Varying an antibody against a Clostridium acyl carrier protein

The target is an acyl carrier protein from Clostridium, possibly one domain of a larger protein. The binding site is mostly helical, with hydrophobic side chains bordered by acidic residues and short loops.

Target sequence: MIDNNTKIGLKKQIKKYLSELMDVNTEDIMDDVDLTEMGATSMVIIQLYVILQEEYGISLDATVDLYKSISLNEIVENIEKTKIDLEDIVG

Starting antibody Fv: VH: QVQLVQSGAEVKKPGASVKVSCKASGYNFTSHIINWVRQATGQGLEWMGWIFPYVGFAGYAQKFQGRVTMTRNTSISTAYMELSSLRSEDTAVYYCARLTNSGPDDAMDYWGQGTTVTVSS VL: QSVLTQPPSVSAAPGQKVTISCSGSSSKIGRAPISWYQQLPGTAPKLLIYDNDERPSGIPDRFSGSKSGTSATLGITGLQTGDEADYYCGTLLYGGDFYFVFGGGTKLTVL

This is the structural model for those sequences.
Amino acid sequence: MIDNNTKIGLKKQIKKYLSELMDVNTEDIMDDVDLTEMGATSMVIIQLYVILQEEYGISLDATVDLYKSISLNEIVENIEKTKIDLEDIVG
Amino acid sequence: QVQLVQSGAEVKKPGASVKVSCKASGYNFTSHIINWVRQATGQGLEWMGWIFPYVGFAGYAQKFQGRVTMTRNTSISTAYMELSSLRSEDTAVYYCARLTNSGPDDAMDYWGQGTTVTVSS
Amino acid sequence: QSVLTQPPSVSAAPGQKVTISCSGSSSKIGRAPISWYQQLPGTAPKLLIYDNDERPSGIPDRFSGSKSGTSATLGITGLQTGDEADYYCGTLLYGGDFYFVFGGGTKLTVL
């Protein structure tokens, strides 16, 4: 389980990517709201997962997330399960 | 005023390569996937693959794997599709198309004008 | 075997109604939203319907979409000669990788 400060940094970085991908302000990205309800297409989720894989080596399974809603908090939980060193992502 | 403007028509011999460009304007180029779609004369639309300009990652339809490369130059908001080992069957109009990044559906909302590629001896 | 099957042609007189079907061969189509594209002669395709039944800005309400199970339908009322075009359904699917698929297209002839 990662500590709370690392989770805050991880959420901040993912919000930055989502704000760029969706052309919205980071303040409009809520932690517990499904991304599709905030207007993300399924390809925004794929784009995020590609960024995480290519920049940090984080591999997430998008299979169920495309047709099932997922929130930022759930993405962070899935990253914790990968047990990858997160210092590079919180930069 | 989202706009995708493609490079001009090409005539190639079998075995050659072609590189088609697609210059985007009126939106944040890195925030939308670009698809490449082709259409032979009198035929339907055939999806070739996509590129994600943010990181330059591309995915290709299995039919074109090994022959197609999709790239981009973010400083000039331009995507590229290169098809190698051309055959007469590759004669078609090639389109770039932007994928939506908001709303509940992934759809191709803006299209380039098309680039005619003719492969003949 | 096409993943999305459309009739090759339909025709009707000006002012009439026509429907164009798009039948999915896979249960995945039941979960996947369908988009429709209009291709006027000699032009690039244009998005006509997204998310099964939504119209982009500028598309008149005589164009409509619906979906039931793995089958989708494009409806056009008040047909005009300018509606003569090829119509394609399309969707984003997952099969190990993400890919987009189009139906085979339907040529609409007005009168």

All structures and binding outcomes here are computed predictions, not measurements. Antibody residues carry a VH or VL label, and numbering runs sequentially along each chain.

At the start, CDR-H2 lies against the target around V50 and I51, CDR-H3 covers target S42 and M43, and the VL loops reach target T63 and Y67. Each round makes a mutation in the working design, the best variant so far, and is judged against it.

Q: What does VH L99F, in CDR-H3, do?

A: The modelled interface improves greatly. Both leucine and phenylalanine rest on target M43, but the broad ring may cover that flexible, hydrophobic side chain better. Nearby, VH N101 gains a backbone hydrogen bond to target T41, while VH D106 and VL L92 stop packing against M43. The mutation joins the working design.

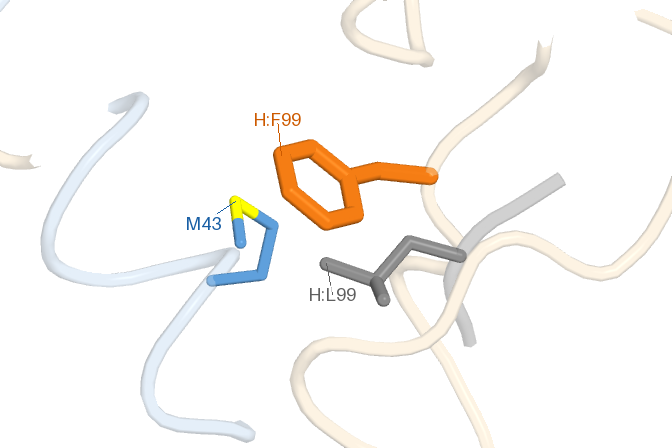
VH L99F beside target M43, with the old side chain in gray, the new one in orange and the target in blue. The close-ups each come from a single predicted structure, whose polar contacts are dashed; the text goes by what most predictions agree on, which may be fewer bonds.

Q: What happens when VL Y94F removes a hydroxyl from CDR-L3?

A: Predicted affinity is about the same. Phenylalanine lies against target T63 and L66 just as tyrosine does, which suggests that the hydroxyl adds little. The working design keeps tyrosine.

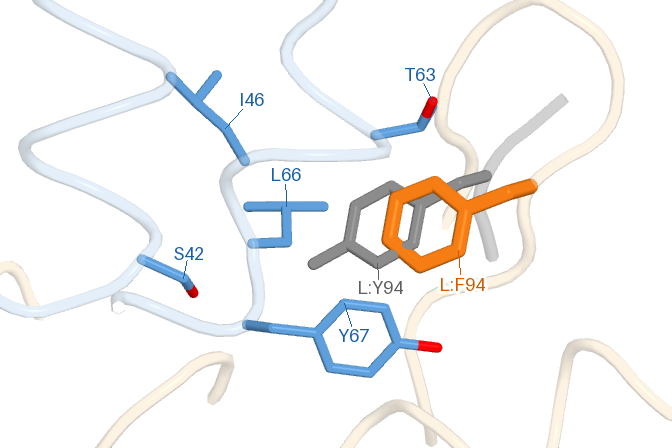
VL Y94F with target residues including T63, L66 and Y67.

Q: And VL Y94R, which puts a charge at the same position?

A: The modelled interface holds level, and the mutation is set aside. Arginine gives up the packing on target T63 and L66 and only grazes V64, so those contacts appear dispensable.

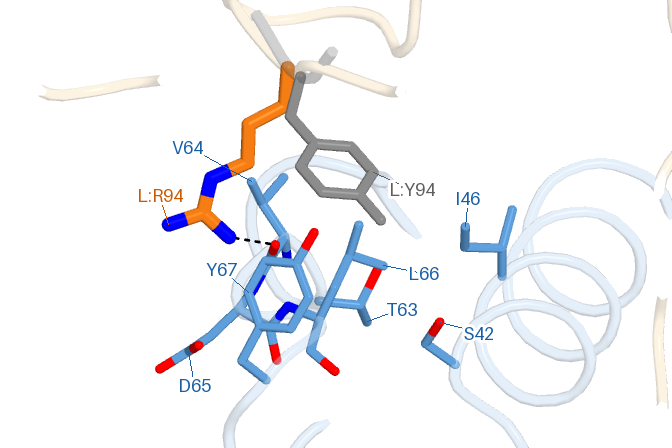
VL Y94R near the target stretch from T63 to Y67.

Q: How does VH F57K, in CDR-H2, fare?

A: It is predicted to improve binding and is carried forward. Phenylalanine touches target V50 and E54, whereas lysine keeps only V50 in this model. Elsewhere, VH D105 gains contacts with target S42 and M43, and VL R31 forms a salt bridge with target D65. Lysine may suit this spot because its carbon chain can lie on valine while its charge sits near an acidic patch.

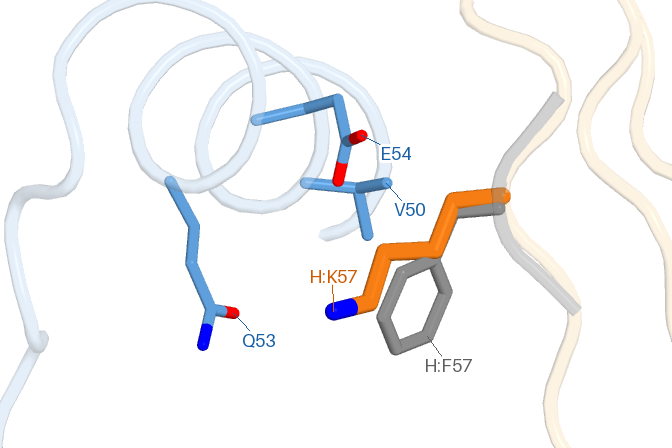
VH F57K with target V50, Q53 and E54.

Q: What follows from VL L92D in CDR-L3?

A: Predicted affinity decreases sharply, so leucine stays. It only brushes target I46 and Y67, and aspartate makes no stable target contact. However, VH N101 and VH D105 lose hydrogen bonds to target T41 and S42, respectively. A plausible reading is that a charge in these hydrophobic surroundings unsettles the neighbouring CDR-H3.

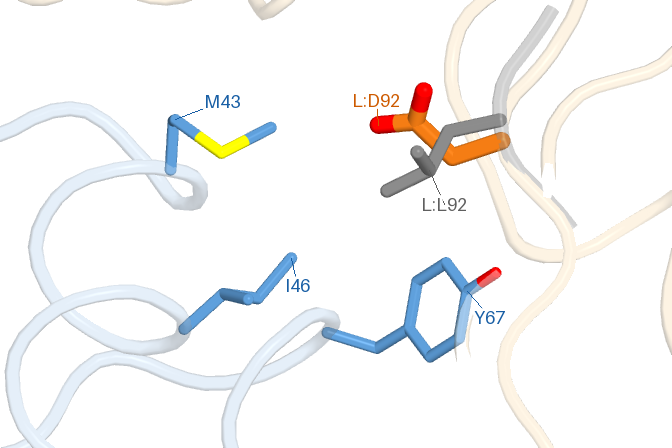
VL L92D with target M43, I46 and Y67.

Q: What about VH V55K, in CDR-H2?

A: The modelled interface deteriorates badly. Valine fits against target I51 and E54, and lysine trades that packing for a salt bridge with E55. The hydrogen bond from VH N101 to target L21 also goes, as does the salt bridge from VL R31 to target D65. Compact hydrophobic contact seems worth more here than a charge pair, and valine is retained.

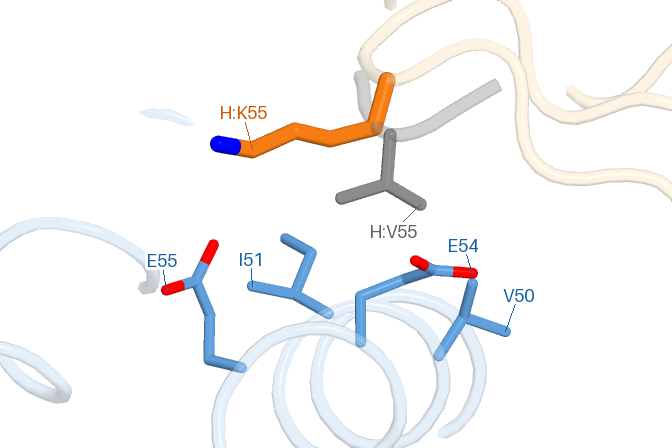
VH V55K with target V50, I51, E54 and E55.

Q: How does CDR-H3 respond to the bulk of VH N101W?

A: Predicted binding hardly changes. Asparagine makes backbone-mediated hydrogen bonds with target L21 and T41, while tryptophan packs against L21, M43 and V44. The added hydrophobic contact may roughly repay the lost polar bonds. Asparagine remains.

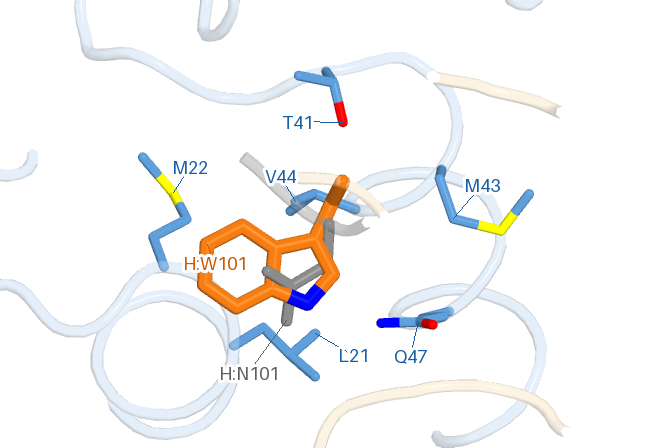
VH N101W with target residues including L21, T41, M43 and V44.

Q: What does VH G103H do by adding a side chain to CDR-H3?

A: It leaves predicted affinity about where it was. Histidine, like glycine, only skims target T41, so the ring seems to fit without finding a useful partner. It is not adopted.

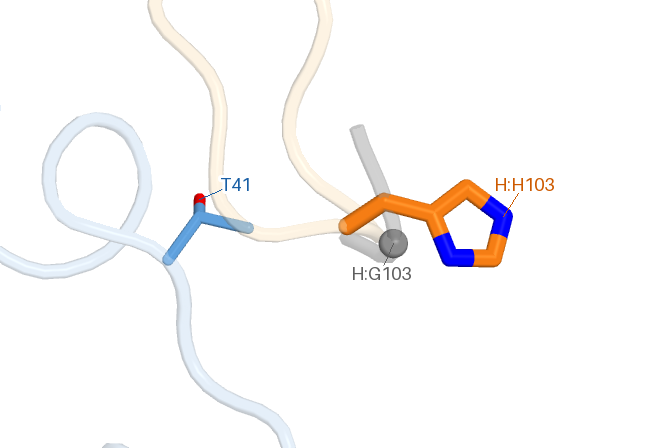
VH G103H beside target T41.

Q: What is the effect of VL R31K in CDR-L1?

A: The modelled interface is no better or worse overall. Arginine pairs with target D65 and leans on Y67, while lysine makes only glancing contact with either. VL P33 picks up packing on target Y67, which may compensate. Arginine stays.

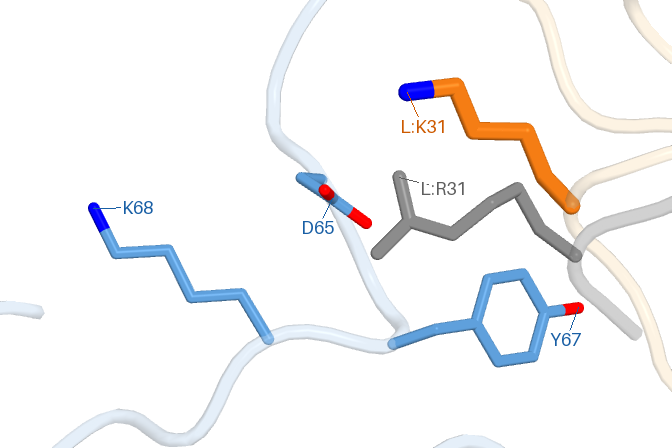
VL R31K with target D65, Y67 and K68.

Q: Back in CDR-H3, how does the smaller substitution VH G103S do?

A: Predicted binding is essentially unchanged. Serine has the same marginal contact with target T41 as glycine and histidine. The loop apparently does not require glycine here, though the working design keeps it.

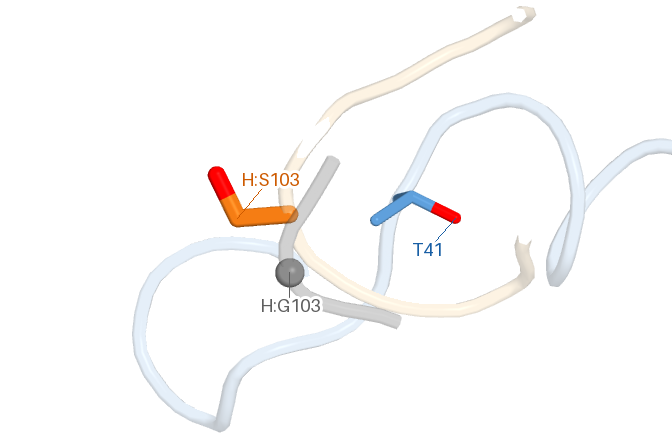
VH G103S beside target T41.

Q: What happens when VH F52H swaps one ring for another in CDR-H2?

A: The swap is predicted to impair binding and is dropped. Histidine keeps phenylalanine's contacts with target Q47, V50 and I51 and adds a hydrogen bond to Q47, but VH Y54 loses its bond to target E20. The smaller, more polar ring is probably a poorer cover for this hydrophobic stretch of helix.

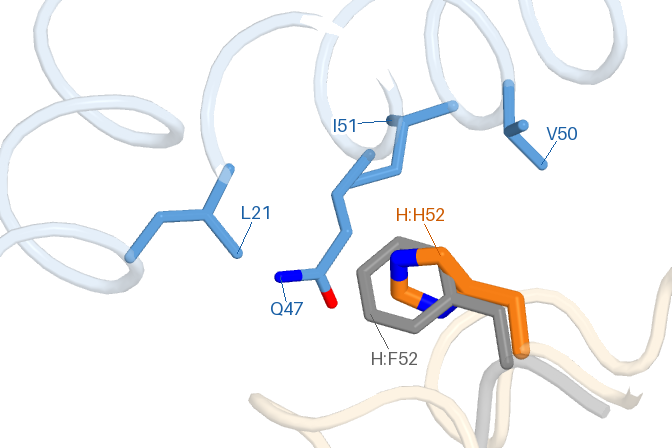
VH F52H with target L21, Q47, V50 and I51.

Q: And VH Y54T, in the same loop?

A: Predicted affinity decreases. Tyrosine spans target Y17, E20 and I51 and hydrogen bonds to E20, whereas threonine reaches only I51. It has a hydroxyl too, but seemingly lacks the length to bridge the two helices. Tyrosine is kept.

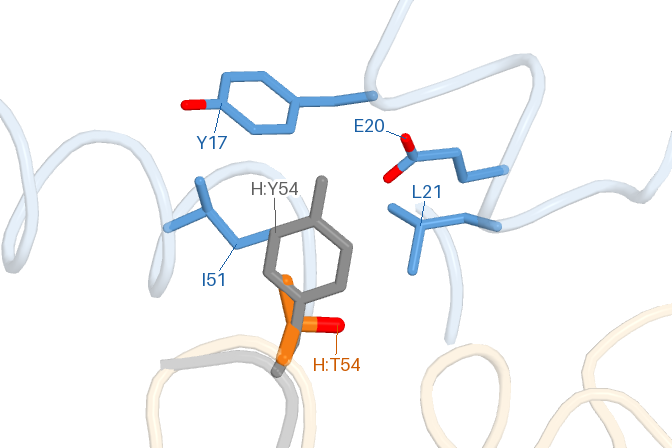
VH Y54T with target Y17, E20, L21 and I51.

Q: What does VL Y94I, a branched side chain in CDR-L3, bring?

A: The modelled interface comes out about even, and the working design stands. Tyrosine now packs only against target L66, while isoleucine touches both T63 and L66. With phenylalanine and arginine also neutral, this position looks permissive.

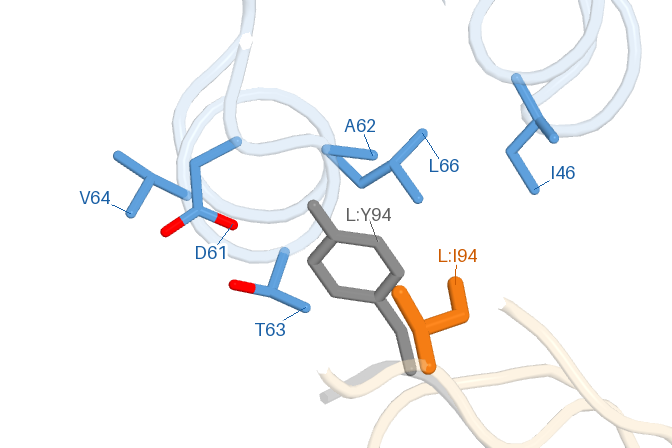
VL Y94I with target residues including A62, T63 and L66.

Q: How does VL R31F, an aromatic replacement in CDR-L1, compare?

A: Predicted affinity holds steady. Phenylalanine keeps the contact with target Y67 but cannot form the salt bridge to D65. Together with the lysine result, this suggests that the bridge contributes little. The mutation is not carried forward.

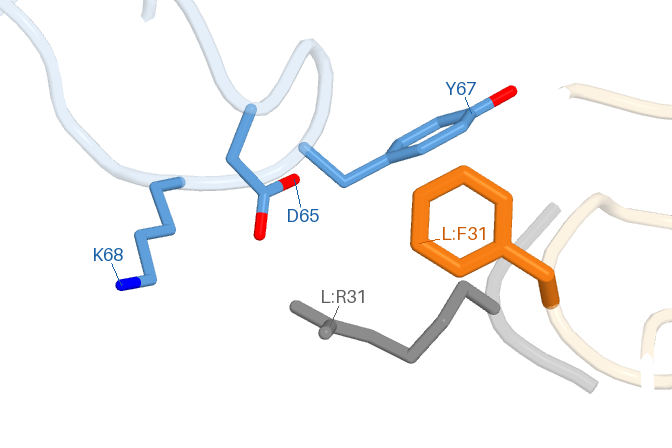
VL R31F with target D65, Y67 and K68.

Q: What comes of VH S31D in CDR-H1?

A: It has little effect on predicted binding, and serine stays. Both residues hydrogen bond to target Q47 through their own backbone, which may be why the change of side chain matters so little.

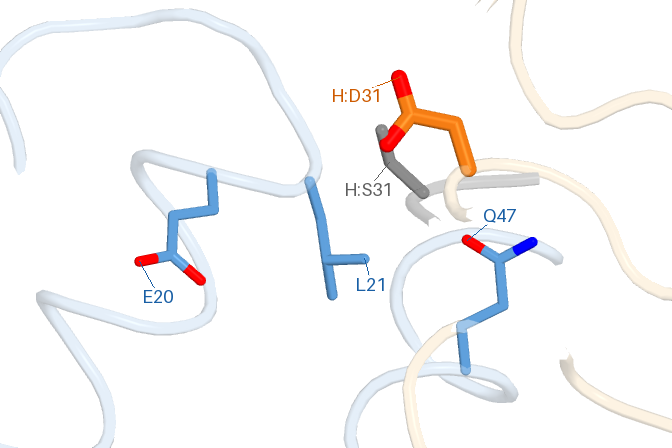
VH S31D with target E20, L21 and Q47.

Q: What if VH D105T takes a charge out of CDR-H3?

A: Predicted affinity barely moves. Aspartate sits against target T41 and S42, with hydrogen bonds to the S42 side chain and the backbone of S42 and M43. Threonine only grazes these residues, so the contacts do not explain the even result. Aspartate is retained.

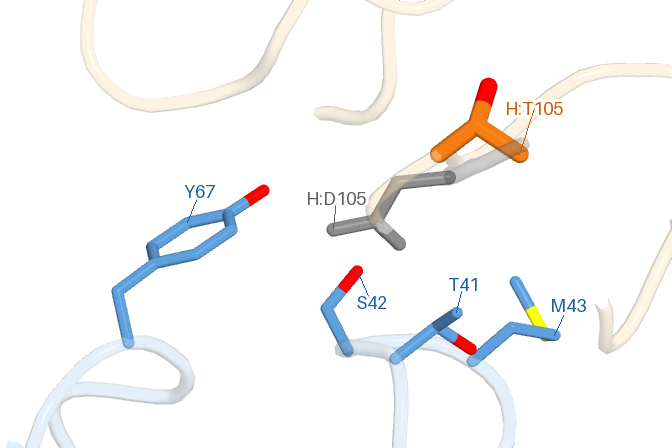
VH D105T with target T41, S42, M43 and Y67.

Q: What does VH T100S do by removing a methyl group from CDR-H3?

A: Predicted affinity increases, and the mutation enters the working design. Threonine scarcely reaches target M43, and serine is similarly peripheral to T41 and M43. The gains lie elsewhere: VH N101 packs against target V44 and hydrogen bonds to Q47, which also gains a bond from the VH I33 backbone. The smaller residue may let the loops settle more closely.

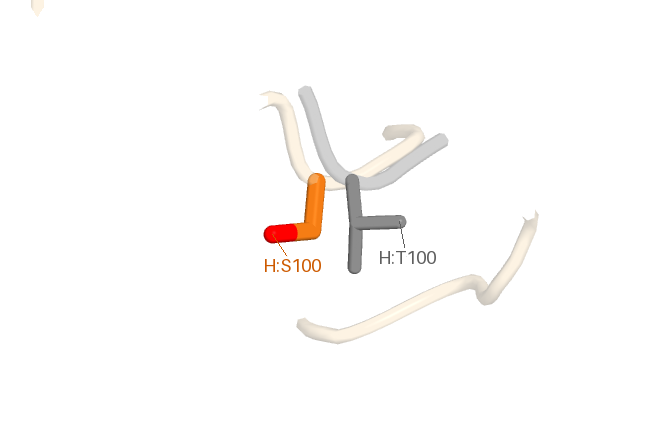
VH T100S, with no target residue close enough to be drawn.

Q: How does VL G30E, in CDR-L1, turn out?

A: The modelled interface is much the same. Neither glycine nor glutamate makes a lasting target contact, and VL Y94 loses its packing on target A62 at no evident cost. Glycine stays.

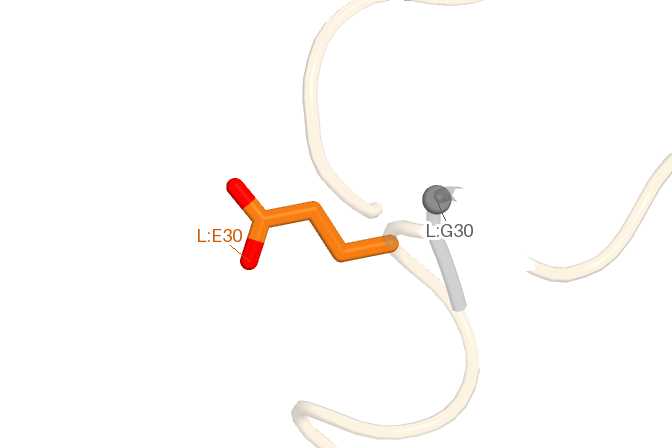
VL G30E, with no target residue near enough to show.

The best design of the series is VH F57K + VH L99F + VH T100S. Its predicted binding is far better than that of the starting antibody, and its interface is modelled with confidence. In this model VH K57 also forms a salt bridge with target E54.

Final design: VH: QVQLVQSGAEVKKPGASVKVSCKASGYNFTSHIINWVRQATGQGLEWMGWIFPYVGKAGYAQKFQGRVTMTRNTSISTAYMELSSLRSEDTAVYYCARFSNSGPDDAMDYWGQGTTVTVSS VL: QSVLTQPPSVSAAPGQKVTISCSGSSSKIGRAPISWYQQLPGTAPKLLIYDNDERPSGIPDRFSGSKSGTSATLGITGLQTGDEADYYCGTLLYGGDFYFVFGGGTKLTVL

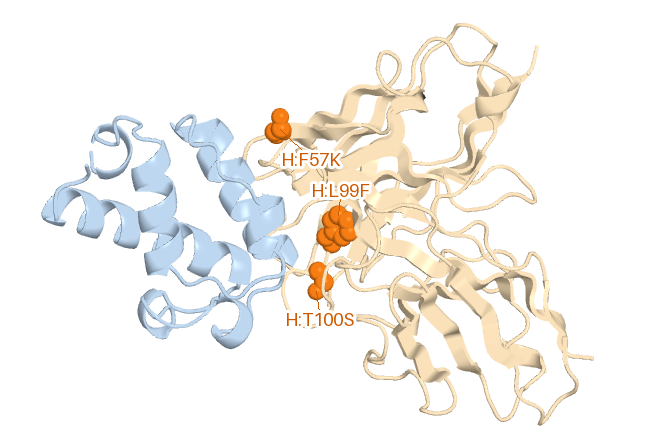
The final complex, with the target in pale blue, the antibody in pale orange and the side chains that differ from the start as orange spheres.

So what does this target want from a binder? The predictions favor hydrophobic cover for its helices: phenylalanine at VH 99 over target M43, phenylalanine at VH 52 across target Q47, V50 and I51, and a compact valine at VH 55 against I51. At the acidic border they favor tyrosine at VH 54, long enough to reach target Y17 and E20, and lysine at VH 57 beside target E54. A small serine at VH 100 is also preferred, probably because it helps other residues hydrogen bond to target Q47.

VH 31, 101, 103 and 105 and VL 30, 31 and 94 accept the substitutions tried with little predicted change. What the predictions advise against is histidine at VH 52, a short side chain such as threonine at VH 54 and, most strongly, replacing the hydrophobic residues at VH 55 and VL 92 with lysine and aspartate, respectively.